Substitutions in a nanobody against an SCP2 domain

A phenylalanine on one of the target's helices lay amid a cluster of nanobody side chains, most of them from CDR2. The target was an SCP2 domain-containing protein from Actinomycetota. All structures and binding outcomes described here were computed, and none was measured.

Target sequence: MIEDILKQFKSNLTDKNIDLSSIYFEITDIDKTFNLDSCVQINSSIEDGKFLKFKISTENLLLIVKGKKHPEDLLFNEKVKISGDISILAP

Starting nanobody: QVQLQESGGGLVQAGGSLRLSCTVSGRTSDSVIMGWFRQAAGKGREFVAAMRWSSNRQYHTDSVKGRFTISKDSAKNTMYLQMNSLKPEDTAVYYCAHENDPDYSSLFFLYKNWGQGTQVTVSS

A model of the two together, with the target as the first chain:
């Protein structure tokens, strides 16, 4: 279940100062978008303002969470797409 | 200690071209990711393109694919962003950045080493 994968993703984060409420995951194999802070699917478009979104499959998200694939490999193989405001990661 | 200096910005007409340069001084690792970002007035800092310094692997956001090309000249320790078919919405301050504290357990690339930026203005 995506919620459990996202909870594990949150627990793996080394930097606890990031504003997770502005970060979203669009899960491509189920065509659903989740907020990272709540780990809950959203029903509407992302609000105007500062957000960061990752577009990724369930399988690839799980590989990151389990430490089996480096995120940069996914980026350069176009298995993840990034949009929005990257400065959210560097508060 | 890595230091980054952008250059090549300026004013250009829509449809025109510019090439930005990012000169890297200090110690760099072959495994590092270098990137280009841009920030339009009143907006967040947007990811534009990235490359692994040691290889030809590249990533470009969808809004610039086919128009912008990231490249490097390892002999000059310089990364480039070739910007073609420029549009007014490409107007921004462009920054190069170096990934020096990656969170390999997540998708979070923490860029802590930024240049001062170079202004690109595209008139209609």
């Amino acid at each position: 279940m995506i919620e459990d994968i996202l909870k594990q993703f949150k627990s793996n984060l080394t930097d606890k100062n990031i504003d997770l409420s502005s970060i979203y995951f669009e899960i491509t194999d189920i065509d659903k978008t989740f907020n990272l802070d709540s780990c809950v699917q959203i029903n509407s478009s992302i609000e105007d303002g500062k957000f960061l979104k990752f577009k990724i499959s369930t399988e690839n998200l799980l590989l990151i969470v389990k430490g089996k694939k480096h995120p940069e490999d996914l980026l350069f193989n176009e298995k993840v797409k990034i949009s929005g405001d990257i400065s959210i990661l560097a508060p | 200690q890595v230091q980054l200096q952008e250059s090549g910005g300026g004013l250009v007409q829509a449809g025109g071209s510019l090439r930005l340069s990012c000169t890297v001084s200090g110690r760099t690792s072959d495994s590092v990711i270098m990137g280009w970002f841009r920030q339009a007035a009143g907006k967040g800092r947007e990811f534009v393109a990235a490359m692994r310094w040691s290889s030809n692997r590249q990533y470009h956001t969808d809004s610039v694919k086919g128009r912008f090309t990231i490249s490097k000249d390892s002999a000059k320790n310089t990364m480039y962003l070739q910007m073609n078919s420029l549009k007014p919405e490409d107007t921004a301050v462009y920054y190069c950045a170096h990934e020096n504290d990656p969170d390999y357990s997540s998708l979070f690339f923490l860029y802590k080493n930024w240049g001062q930026g170079t202004q690109v203005t595209v008139s209609s």

That phenylalanine was Phe76, numbering each chain sequentially rather than by an antibody scheme. Nearby, the binder's CDR3 reached into a hydrophobic pocket lined by the target's Phe9, Phe54, Ile64 and Leu89. Each mutant was compared with the template, the best design up to that point, initially the starting nanobody.

Introduced into CDR3, D103L/Y104I was predicted to be a large setback for binding. The binder's Asp103 had hydrogen-bonded to the target's Thr14, and Tyr104 had rested against the target's His70 and Glu72. The mutant could not be placed reliably, so its contacts were unknown, and neither substitution could be blamed alone.

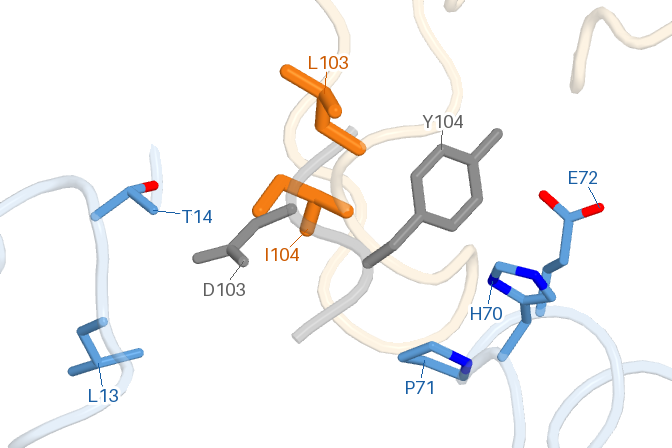
D103L/Y104I laid onto the template's pose near Thr14, His70 and Glu72, with old side chains gray, new ones orange and target residues blue. Here and below, any dashes link polar atoms that lie close in one sampled model; the text follows the consensus of the predictions, so the two can differ.

The L107K mutant's predicted binding paralleled the template's. Leu107 of CDR3 had filled the pocket beside the target's Phe25, Phe54, Ile64, Pro71 and Val80, whereas lysine only grazed Thr14. The binder's Phe108 picked up Pro71 and its Phe109 picked up Phe54 and Ile82, perhaps compensating.

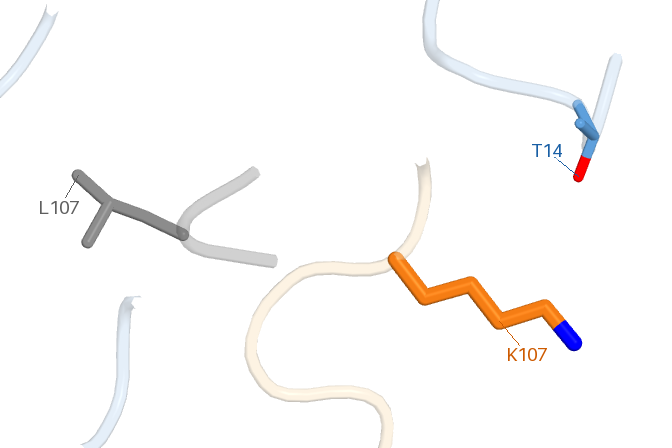
L107K near the target's Thr14, with the old binder laid onto the new pose.

Y104L was expected to leave the binder about as able to bind. Leucine kept the target's His70 but lost Glu72, suggesting that an aromatic ring was dispensable here.

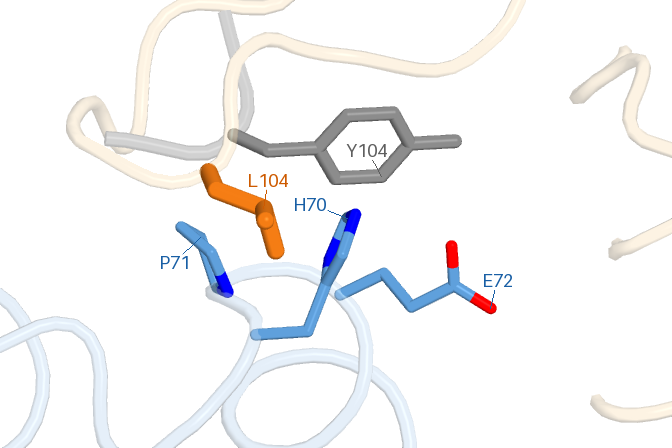
Y104L beside the target's His70, Pro71 and Glu72.

Y59L/L107R was a neutral change in the predictions. In CDR2, Leu59 still met the target's Leu75 and Phe76 and added Glu78 but, having no hydroxyl, lost the hydrogen bond to the Ile82 backbone. Arg107 lay outside the pocket against the target's Asp15, consistent with the cost of burying a charge.

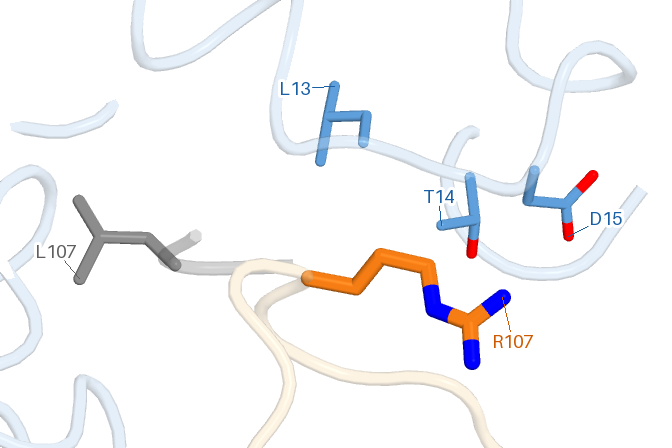
L107R near the target's Leu13, Thr14 and Asp15, with the old binder laid onto the new pose.

Modelled binding of Y104S/S106L also matched the template's. Ser104 made no lasting contact, while Leu106 kept the serine's contact with the target's Phe9 and added Ile64. The binder's Leu107 shifted from Ile64, Pro71 and Val80 toward Leu13 and Leu89. Gains and losses may have cancelled.

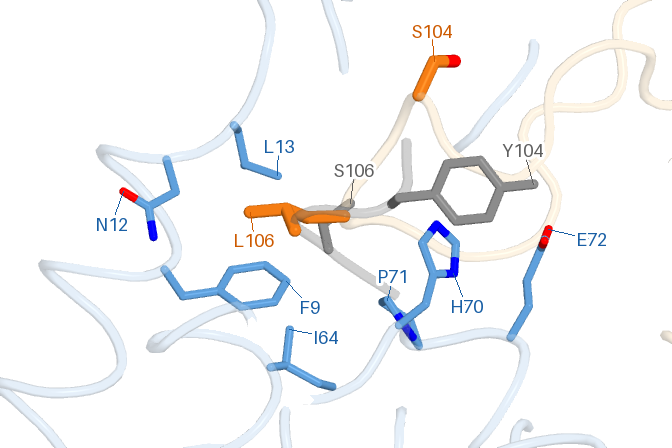
Y104S/S106L among the target's Phe9, Ile64, His70 and Glu72.

L107R alone was predicted to leave binding much as it was. Arginine gave up the leucine's pocket contacts and merely brushed the target's Asn12, Ile64 and Pro71. The binder's Phe109 again gained Ile82, but the contacts did not fully explain this tolerance.

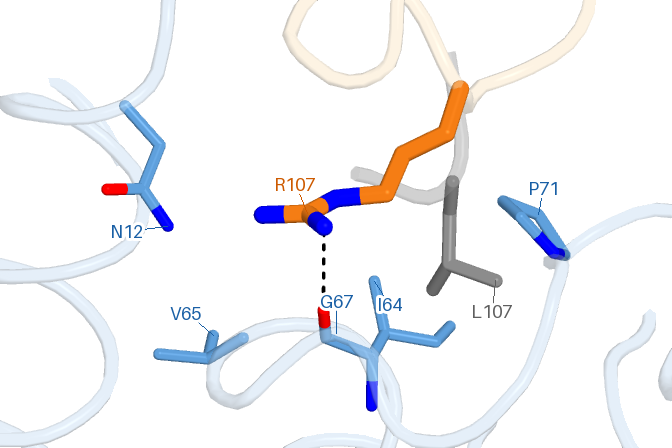
L107R near the target's Asn12, Ile64 and Pro71, with the old binder laid onto the new pose.

Y104R/S106G made no real difference to computed binding. Arg104 found no steady partner in place of the target's His70 and Glu72, and Gly106 only skimmed Phe9 and Pro71. The original tyrosine and serine apparently contributed little that was irreplaceable.

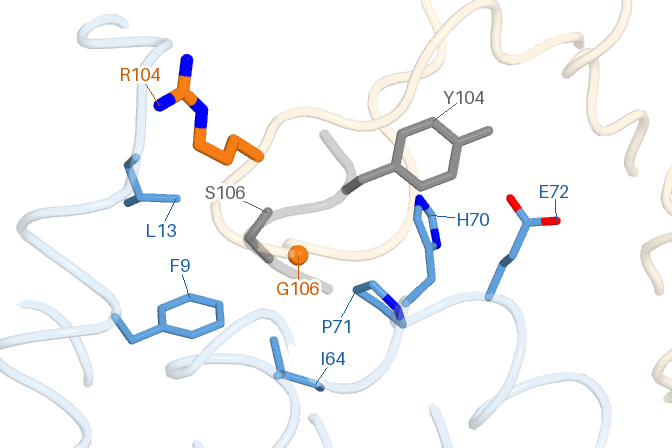
Y104R/S106G near the target's Phe9, His70 and Pro71.

The P102S/L107F mutant ran level with the template in predicted binding. Neither proline nor serine at binder position 102 held the target. Phe107 moved to the target's Phe9, Leu13 and Ile18, which the binder's Phe108 left for Pro71 and Val80. The neighbors roughly traded places, probably keeping the pocket filled.

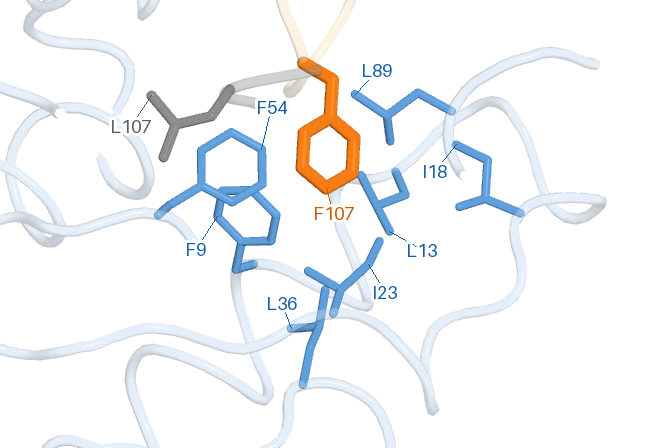
L107F among the target's Phe9, Leu13, Ile18, Phe54 and Leu89.

L107Y/F108L was expected to bind about as well as the template. Tyr107 kept the target's Ile64 and Pro71 and reached Phe9 and Asn12, while the smaller Leu108 retained much of the phenylalanine's site but lost Ile18 and Ile23. The pocket seemed to accept the ring at either position.

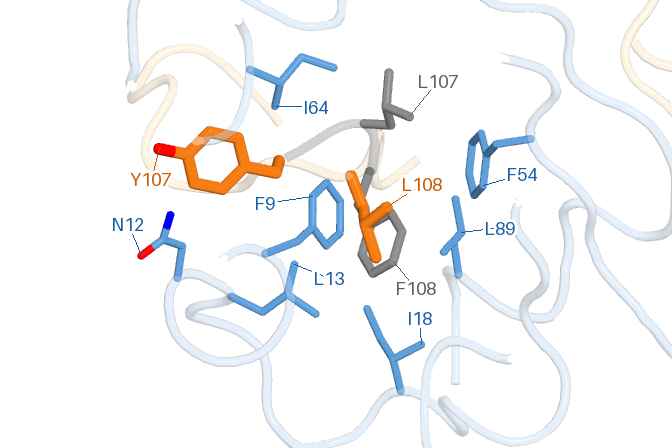
L107Y/F108L against the target's Phe9, Asn12, Phe54, Ile64 and Leu89.

In the model, L107F/L110T was another neutral change. This time Phe107 stayed largely in the leucine's place, against the target's Phe25, Phe54, Ile64 and Pro71. The shorter, more polar Thr110 scarcely reached the target's Leu89, which Leu110 had contacted.

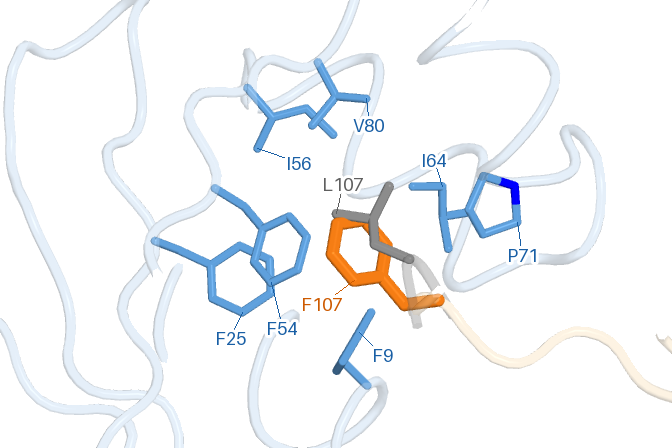
L107F beside the target's Phe9, Phe25, Phe54, Ile64 and Pro71.

Predicted binding of Y104R/L107F stayed on a par with the template's. Arg104 kept the target's His70 and formed a salt bridge with Asp73, while Phe107 took over Leu13 and Ile18 from the binder's Phe108. The new charge pair brought no net gain, perhaps because water competes well for surface charges.

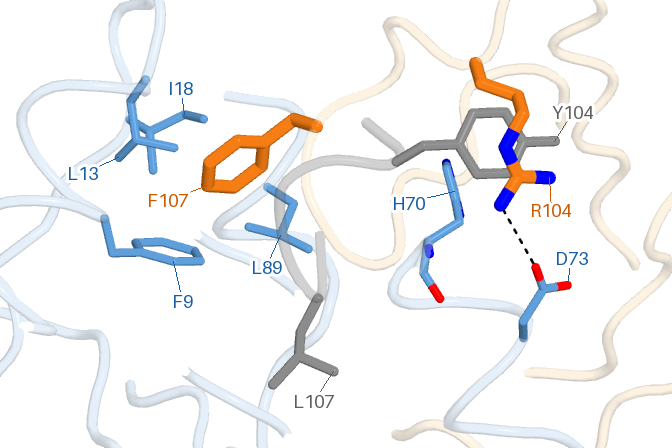
Y104R/L107F near the target's Phe9, Leu13, His70 and Asp73, with the old binder laid onto the new pose.

D103N left the binder just as able to bind, by prediction. Asparagine lost the hydrogen bond to the target's Thr14, so that bond appeared unnecessary. With Tyr104 also replaceable, the lost contacts alone did not explain the result for D103L/Y104I.

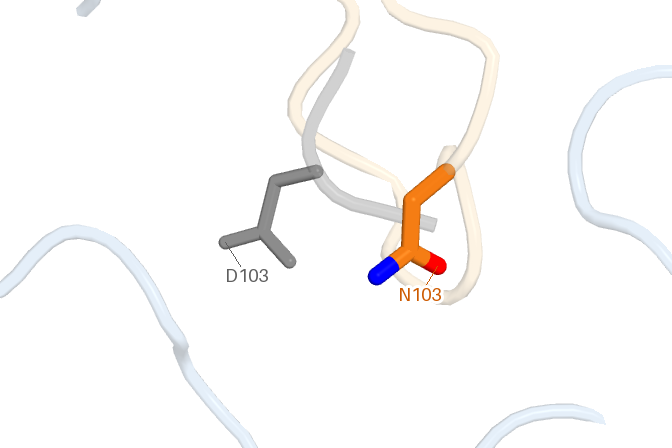
D103N with the old binder laid onto the new pose and no target residue close enough to draw.

Introduced together, S105R/F109N was a predicted setback. Ser105 had hydrogen-bonded to the backbone of the target's Asn12, which arginine only brushed. Asn109 abandoned the phenylalanine's patch on the target's Pro71, Glu72 and Leu75. A new salt bridge from the binder's Lys112 to Asp15 evidently did not compensate, though either substitution could have caused the loss.

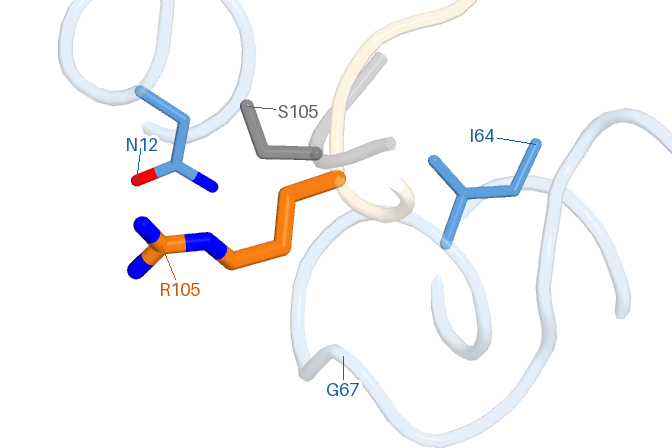
S105R near the target's Asn12, Ile64 and Gly67.

The R52K/Y111F mutant outperformed the template in predicted binding and became the new template. In CDR2, Lys52 kept the arginine's salt bridge with the target's Glu72 and its contact with Phe76, but lost Asp73. In CDR3, Tyr111 had grazed the target's Ala90, whereas Phe111 made no lasting contact. The binder's Phe109 gained Ile82, as it had in several neutral mutants, so the contacts left the improvement unexplained, and neither substitution could be credited alone.

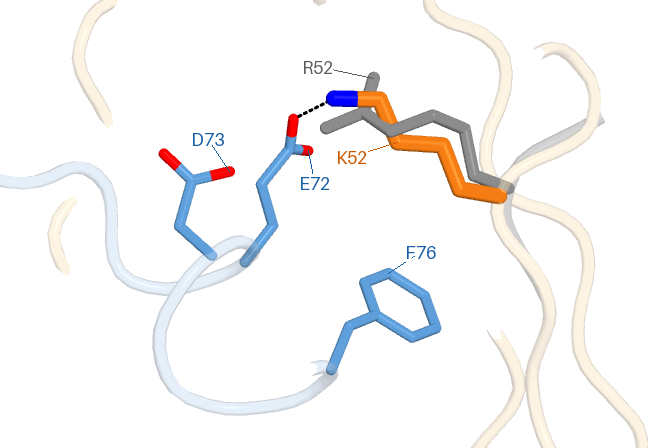
R52K beside the target's Glu72, Asp73 and Phe76.

F109R was expected to leave the new template less able to bind. Phenylalanine had covered the target's Pro71, Glu72, Leu75 and Ile82, and arginine held none of them. Together with the Asn109 mutant, this suggested that the largely nonpolar patch needed a hydrophobic partner.

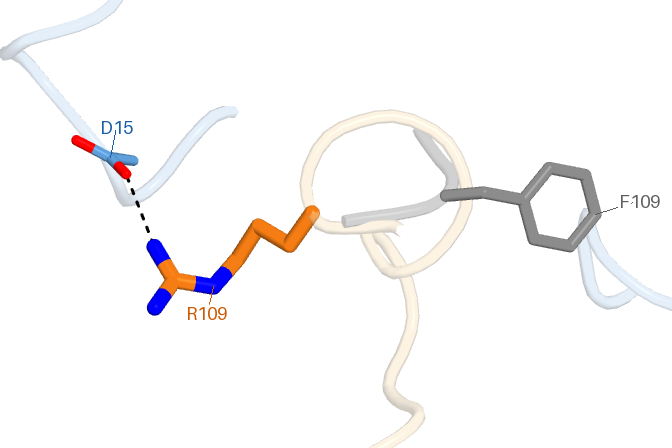
F109R near the target's Asp15, with the old binder laid onto the new pose.

Added to the template, S106L was a predicted improvement and was carried forward. Ser106 had only grazed the target's Pro71 in this background, whereas leucine settled against Phe9, Asn12 and Ile64, probably burying more of the pocket's rim. Its earlier pairing with Y104S had been neutral, so the benefit may have depended on Tyr104 or on R52K/Y111F.

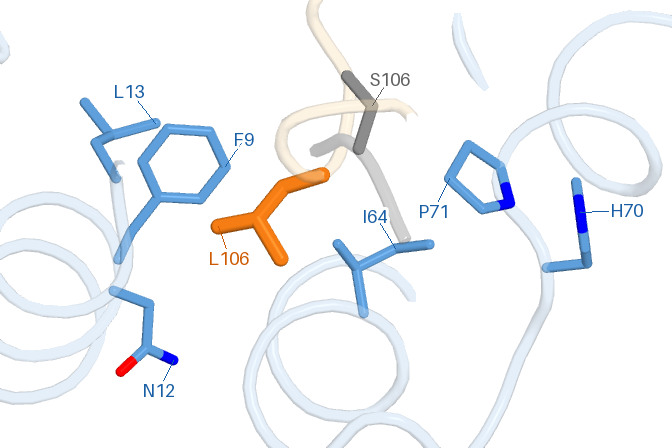
S106L against the target's Phe9, Asn12 and Ile64.

The V32F mutant underperformed that template in computed binding. Neither side chain at this CDR1 position held the target, yet the binder's Leu106 lost Phe9 and Ile64, and its Phe108 lost Ile23, while its Ala50 gained Phe76. The bulky ring may have disturbed CDR3 indirectly.

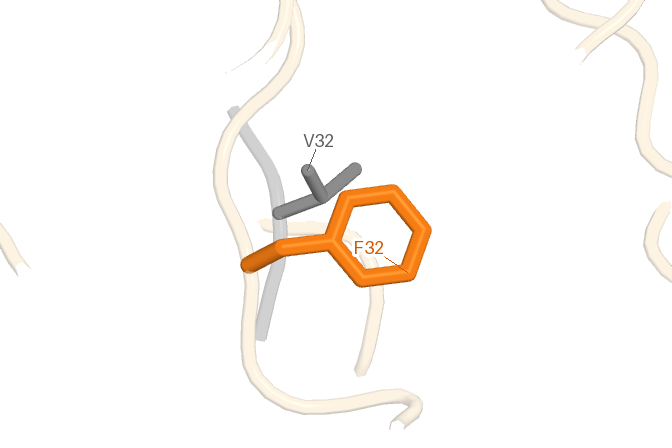
V32F, with no target residue close enough to draw.

The best design overall therefore carried R52K/S106L/Y111F. Its predicted binding was far better than the starting nanobody's, with moderate confidence in the modelled interface.

Final nanobody: QVQLQESGGGLVQAGGSLRLSCTVSGRTSDSVIMGWFRQAAGKGREFVAAMKWSSNRQYHTDSVKGRFTISKDSAKNTMYLQMNSLKPEDTAVYYCAHENDPDYSLLFFLFKNWGQGTQVTVSS

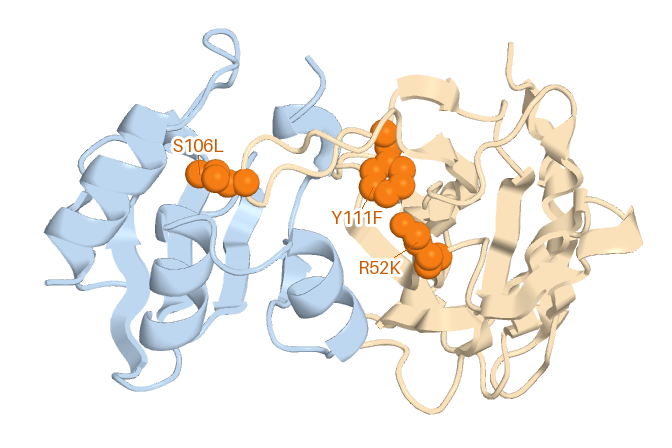
The final complex, with the target pale blue, the binder pale orange and the side chains that differ from the start as orange spheres.

For this target, the predictions favored a hydrophobic CDR3: leucine at binder position 106 against the target's Phe9 and Ile64, nonpolar bulk at 108 within the pocket, and phenylalanine at 109 over Pro71, Leu75 and Ile82. Position 107 filled the pocket as leucine but tolerated rings and even charges, and 104 accepted varied side chains.

Around the target's Phe76, the favored design placed Lys52 against Glu72, Arg57 against Asp73 and Tyr59 against Leu75, with Phe111 in CDR3 accompanying the lysine. Its framework paired Asp62 with the target's Lys81, Lys65 with Glu78, and the Arg45 backbone with Ile86, though these contacts went untested. The predictions argued against polar or charged residues at 109, a bulky ring at 32, and the combination D103L/Y104I.